The target is an (S)-ureidoglycine aminohydrolase cupin domain-containing protein from Alphaproteobacteria.

Target sequence: MTTIYSNVKDDAGRIKAAVAENGAQSYRRMVWEDQGNSDTAVKAAVWIAEPGVYPYPARALEETFVVMEGEADCRIGEGEKRRIGPGTIVVVPKGATAWLEVLTSFRKFAMVVPKP

Starting minibinder: SFSNLSPEEQKALIKKLGRDVIKIANYFPERTEDDKVVDEFGELIKRANAAKNASELDKVLKELEEFAREVGLMNEYGEEAISKLLKEIRKYM

Computed backbone of the complex, before any changes:
């Protein structure tokens, strides 16, 4: 398959992802994945979350995402906390932690690209 | 040392360590498609968030390590991260 069409609002086939500190459940819907969950694979997914604080460990791979719906406060590594909303693009370097305080129902499209 | 901290400083430290446990716990949901396994990590996360002392966090983190091994999700990163955090937590027990 060489062409995939996917709407960011499509929830079919979503699976559970990170859990917020308050117990809220987030989901991811894989759009495309080259080689399963390998650290060498290109992955594209929609992340779907309800309000809550989602702390993430240091990222194994660089992640670029764009916010499609909702608002959150975002901190990457030891950086400054920034409000992010629809249209905001964030590049999370490999090895950086990520912290998201989701403020409303939230949706981002994310792409993870391995680097040599 | 822990005993030299004010009650407010003690609470803040435990909350910070709890967030560190939660960060590690969220490493594993990304590596499975089994929603029931994710539910178990979620319960550990809620316990870490509710913890009131280092001993409670030590127990959660050890149970996290055991569960990750049981379901086949443990790897070198997880082992190293958990070991490092356990050493930090135990300074305050």
């Amino acid at each position: 398959m060489t062409t995939i069409y996917s709407n960011v609002k499509d929830d079919a086939g979503r699976i559970k992802a990170a859990v917020a500190e308050n117990g809220a459940q987030s989901y991811r819907r894989m759009v495309w994945e080259d080689q399963g969950n390998s650290d060498t694979a290109v992955k594209a997914a929609v992340w779907i979350a309800e309000p809550g604080v989602y702390p993430y460990p240091a990222r194994a791979l660089e992640e670029t995402f764009v916010v499609m719906e909702g608002e959150a406060d975002c901190r990457i590594g030891e950086g400054e906390k920034r409000r992010i909303g629809p249209g905001t693009i964030v590049v999370v370097p490999k090895g950086a932690t990520a912290w998201l305080e989701v403020l409303t129902s939230f949706r981002k499209f994310a792409m993870v690209v391995p680097k040599p | 040392s822990f005993s030299n901290l004010s009650p407010e400083e003690q609470k803040a430290l435990i909350k910070k360590l709890g967030r560190d446990v939660i960060k590690i716990a969220n490493y594993f949901p990304e590596r499975t498609e089994d929603d029931k396994v994710v539910d178990e990590f979620g319960e550990l996360i809620k316990r870490a968030n509710a913890a009131k002392n280092a001993s409670e966090l030590d127990k959660v983190l050890k149970e996290l390590e055991e569960f990750a091994r049981e379901v086949g999700l443990m790897n070198e990163y997880g082992e190293e991260a958990i070991s490092k955090l356990l050493k930090e937590i135990r300074k305050y027990m």

All structures and binding effects described here, however plausible, were computed rather than measured.

The first round tried I45Y in the binder's second helix, where isoleucine rested against target V19. By the model's reckoning, the variant was a far weaker binder than the parent sequence, the starting design. It could not be placed reliably on the target, perhaps because the aromatic ring needed more room than V19 allowed.

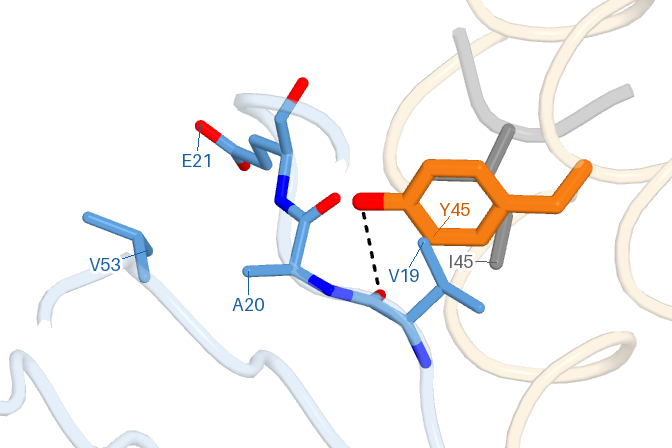
I45Y near target V19, A20, E21 and V53, with the old side chain gray, the new one orange and target residues blue. Dashes in these pictures mark polar contacts in a single prediction; the text goes by what most predictions agree on, which may be fewer bonds.

Round two paired I22L, in the first helix, with K46H, in the second. I22 had packed against target E21 and P55, and K46 against target G23. The variant lost much of its predicted affinity and had no dependable pose. Leucine's different branching may have spoiled the fit, though the histidine could equally have been responsible.

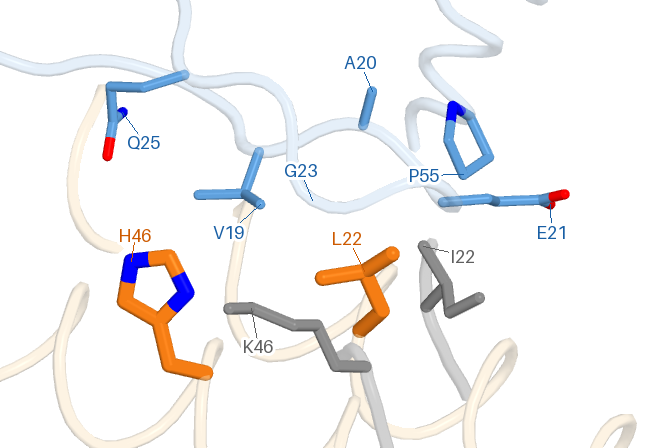
I22L and K46H with target E21, G23 and P55.

Round three combined N26L and E30K in the first helix. N26 touched target A18 and hydrogen-bonded to the backbone of target V19, while E30 formed a salt bridge with target R59. Next to the parent sequence, the variant was predicted to bind far worse, and its placement was uncertain. Either substitution could have hurt: leucine's side chain cannot hydrogen-bond, and lysine would repel the arginine.

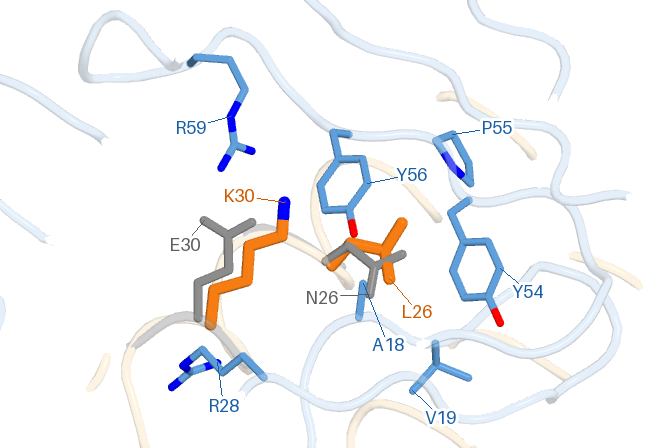
N26L and E30K, laid onto the parent's pose, near target A18, V19 and R59.

Round four tested N26G with R31I, replacing the same asparagine and an arginine that only grazed target D39. The model made this a much weaker binder, with no trustworthy pose. Glycine would give up the side-chain hydrogen bond and could loosen the helix, but its effect was not separated from that of R31I.

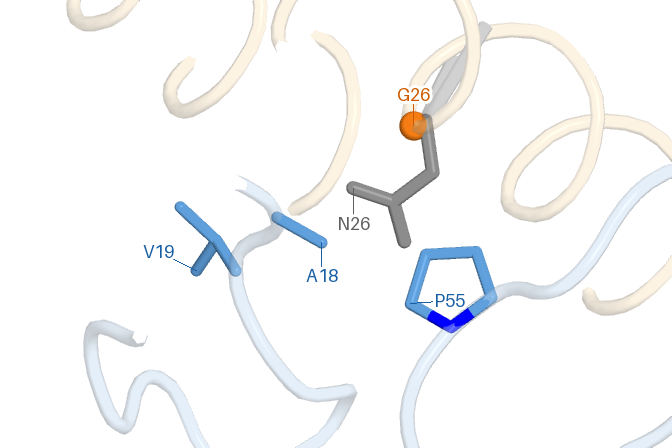
N26G beside target A18, V19 and P55.

In round five, I22R alone replaced the isoleucine lying against target E21 and P55. Predicted affinity fell sharply, and no convincing complex emerged. Despite the nearby glutamate, the position probably needed compact hydrophobic packing more than a positive charge.

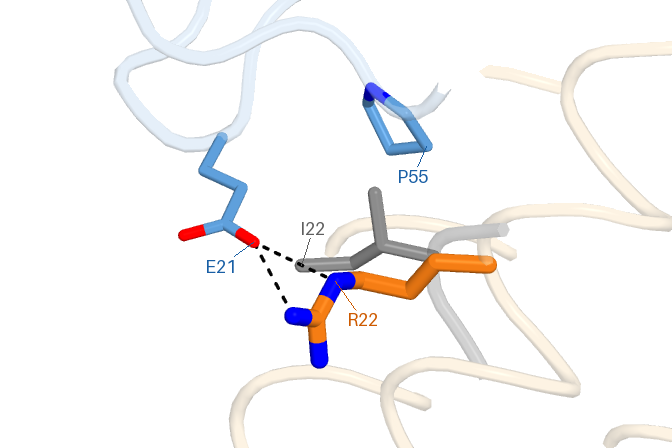
I22R with target E21 and P55.

Round six introduced R19M in the first helix, where arginine packed against target E21 without a salt bridge. Compared with the parent, the variant was expected to bind better. Methionine kept that contact and reached target W99, plausibly because a flexible, nonpolar chain suited the indole ring. Elsewhere, binder E30 picked up target Y56, and binder R31 hydrogen-bonded to target S38. This became the parent sequence.

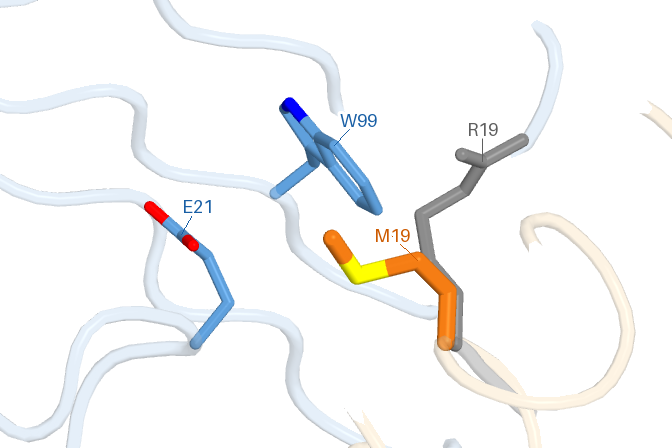
R19M with target E21 and W99.

Round seven brought together I22Q, at the contact with target E21 and P55, and G42A, where a second-helix glycine brushed target V19. The model judged the variant far weaker than the new parent and could not position it with confidence. A polar amide may have packed poorly against the proline, or the added methyl may have crowded the valine.

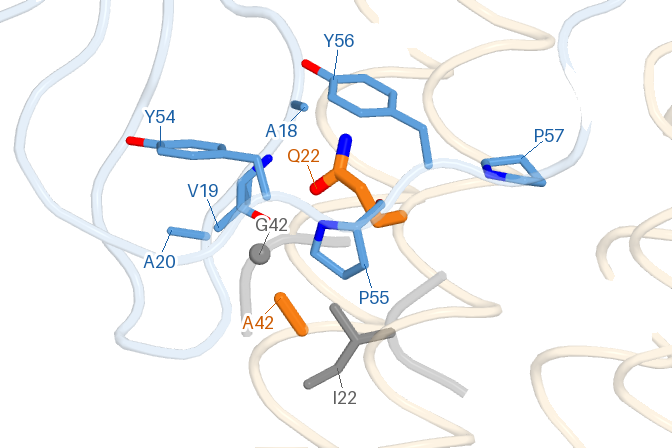
I22Q and G42A, laid onto the parent's pose, near target V19 and P55.

Round eight made I45V, shortening the side chain against target V19. The variant suffered a large loss of predicted affinity. Valine still touched V19, and binder D39 gained packing against target K16, but binder M19 lost target E21 and W99, and binder E30 lost target Y56. With tyrosine also unfavorable, isoleucine's exact size may have helped seat both helices.

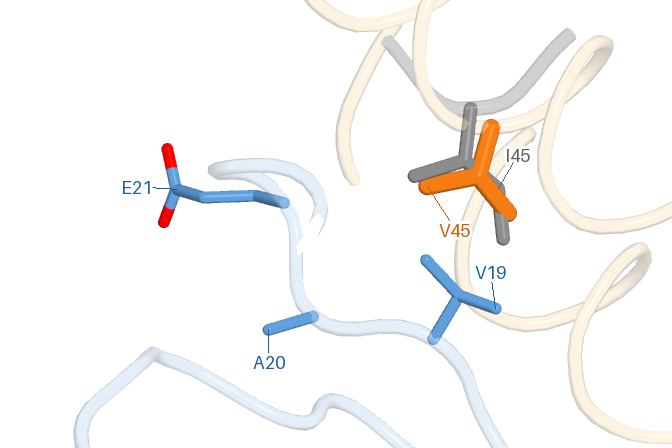
I45V near target V19, A20 and E21.

Round nine combined N26R with I45V, changing the residues that hydrogen-bonded to and packed against target V19, respectively. Beside the parent, the variant was computed to bind far worse, and its pose was unresolved. Since I45V was already costly alone, this said little about arginine.

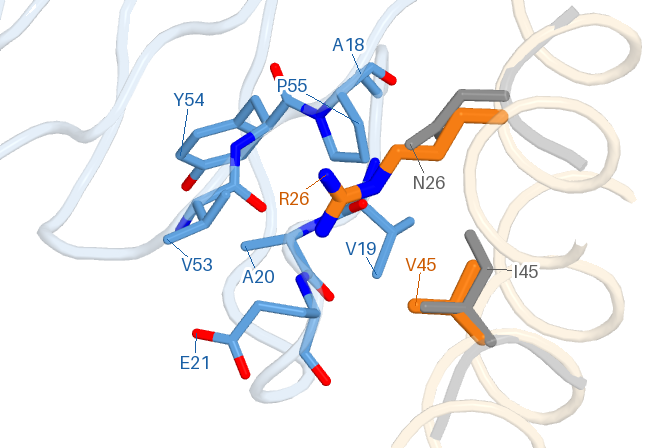
N26R and I45V, laid onto the parent's pose, around target A18, V19 and A20.

Round ten tried N49I and Y77W. N49, in the second helix, packed against target E21 and hydrogen-bonded to its backbone; Y77, in the fourth, skimmed target P57 and A58. By the model's estimate, this was a far weaker binder. I49 kept the packing without the hydrogen bond, and W77 lay against P57. Binder M19 lost target W99, binder E30 lost target Y56, and binder D35 lost its hydrogen bond to the target K16 backbone. Either substitution might have shifted the binder.

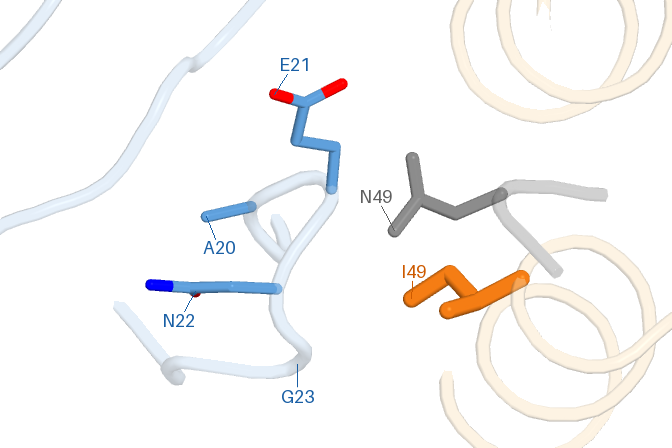
N49I with target A20, E21, N22 and G23.

Round eleven paired K23H with I45Y. The first-helix lysine lay along target P55, Y56 and P57, and the isoleucine against target V19. Modelled affinity dropped steeply, and there was no reliable pose. I45Y had done the same to the starting design, so the histidine could not be judged.

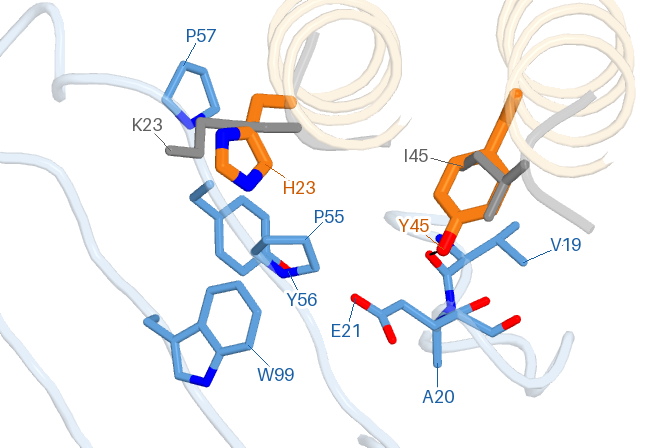
K23H and I45Y near target V19, P55, Y56 and P57.

Round twelve tested D39Q in the second helix, where aspartate formed a salt bridge with target K16. Relative to the parent, the variant was predicted to bind much worse. Glutamine scarcely reached the lysine, and binder M19 came away from target E21 and W99. The charge pair probably anchored the binder in a way that a neutral amide could not.

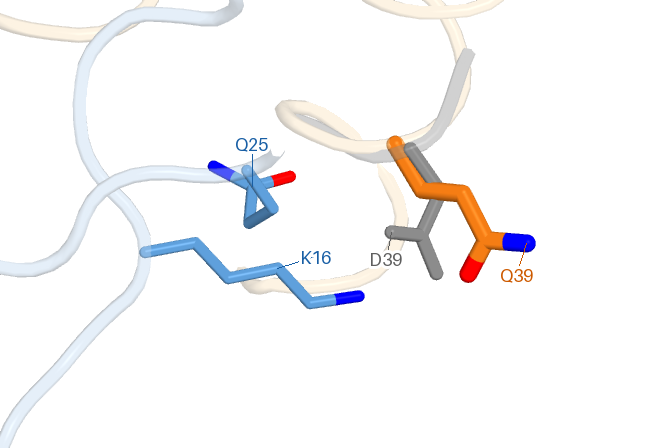
D39Q with target K16 and Q25.

In round thirteen, M19F replaced the methionine touching target E21 and W99. The model rated the variant a far weaker binder than the parent. Phenylalanine kept both contacts and added target P55, so the contacts did not explain the result.

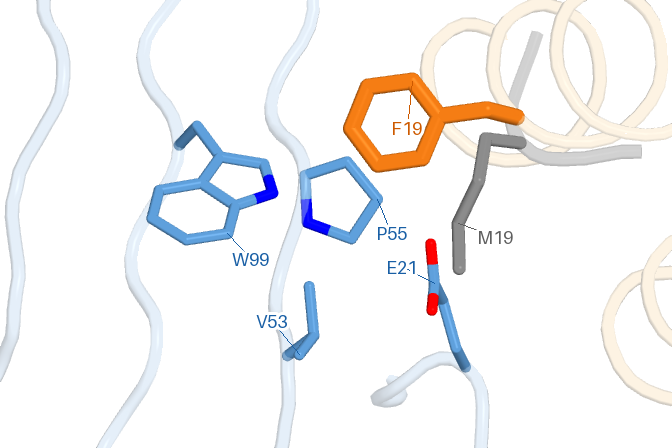
M19F among target E21, V53, P55 and W99.

Round fourteen combined K23A and P29I in the first helix. K23 ran along target P55, Y56 and P57, while P29 made only glancing contact with target K16, A17, A18 and R28. The variant gained predicted affinity. Alanine retained the lysine's partners, and isoleucine packed against target A17 and V19, although binder R31 lost its hydrogen bond to target S38. The lysine's length appeared dispensable, and replacing proline may have filled hydrophobic space and steadied the helix, but neither substitution was tested alone. Both passed into the parent sequence.

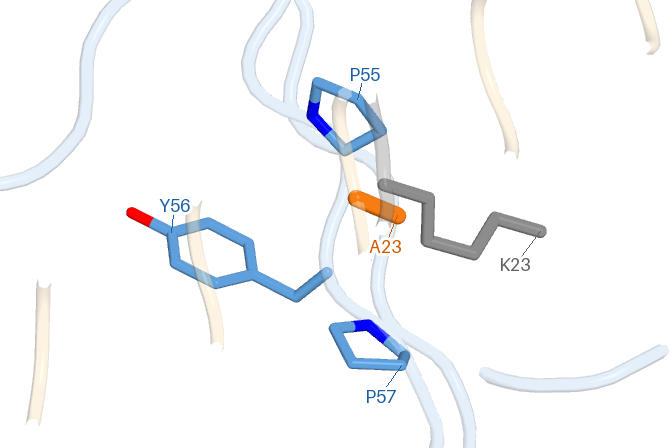
K23A against target P55, Y56 and P57.

Round fifteen tried M19W and A23N. In this parent, M19 touched target E21, V53 and P55, and A23 the target's P55 to P57 stretch. Against the parent, the variant was expected to bind worse. W19 hydrogen-bonded to E21 and packed against P55 and target W99, while N23 kept alanine's contacts and hydrogen-bonded to the target Y56 backbone. However, binder Y27 lost target P57 and binder E30 lost Y56, suggesting that one or both larger side chains had displaced the helix.

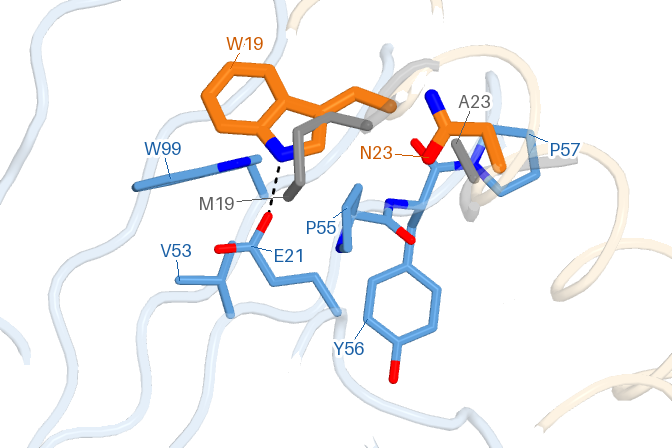
A23N and M19W with target E21, P55, Y56, P57 and W99.

Round sixteen made Y27K, replacing a first-helix tyrosine that rested on target P57. By the model's reckoning, the variant was a weaker binder than the parent. Lysine still touched P57, but binder I29 lost target V19. An aromatic face probably supported the proline better than a flexible chain did.

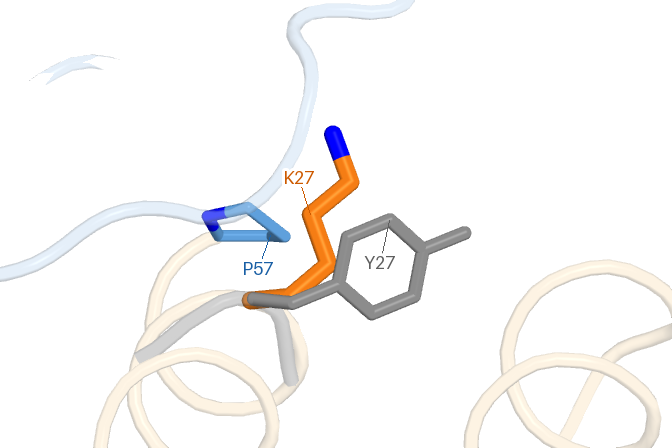
Y27K beside target P57.

The best design overall came from round fourteen and carried R19M, K23A and P29I. It was predicted to bind far better than the starting design, with a confidently modelled interface.

Final sequence: SFSNLSPEEQKALIKKLGMDVIAIANYFIERTEDDKVVDEFGELIKRANAAKNASELDKVLKELEEFAREVGLMNEYGEEAISKLLKEIRKYM

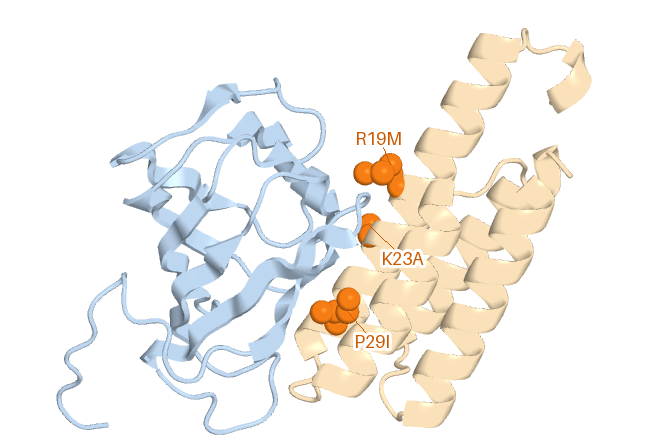
The final complex, with the target pale blue, the binder pale orange and side chains differing from the start as orange spheres.

The predictions favored closely fitted, mostly nonpolar side chains around the target's V53 to P57 stretch: binder methionine at 19, isoleucine at 22 and tyrosine at 27, with alanine sufficient at 23. The target strand bearing A17 and V19 was best served by binder isoleucines at 29 and 45.

Polar groups held this packing in place. Binder N26, D35 and N49 hydrogen-bonded to the target backbone at V19, K16 and E21, respectively, and binder Y77 to that of A58. Binder D39 and E30 paired with target K16 and R59. Of these polar residues, only D39 was tested alone, making its negative charge the best-supported preference.

The modelled results argued against arginine at binder position 22, a larger or smaller residue at 45, phenylalanine at 19, lysine at 27 and a neutral residue at 39. Extra contacts or hydrogen bonds did not by themselves raise predicted affinity, and several substitutions that kept their local contact weakened the fit elsewhere.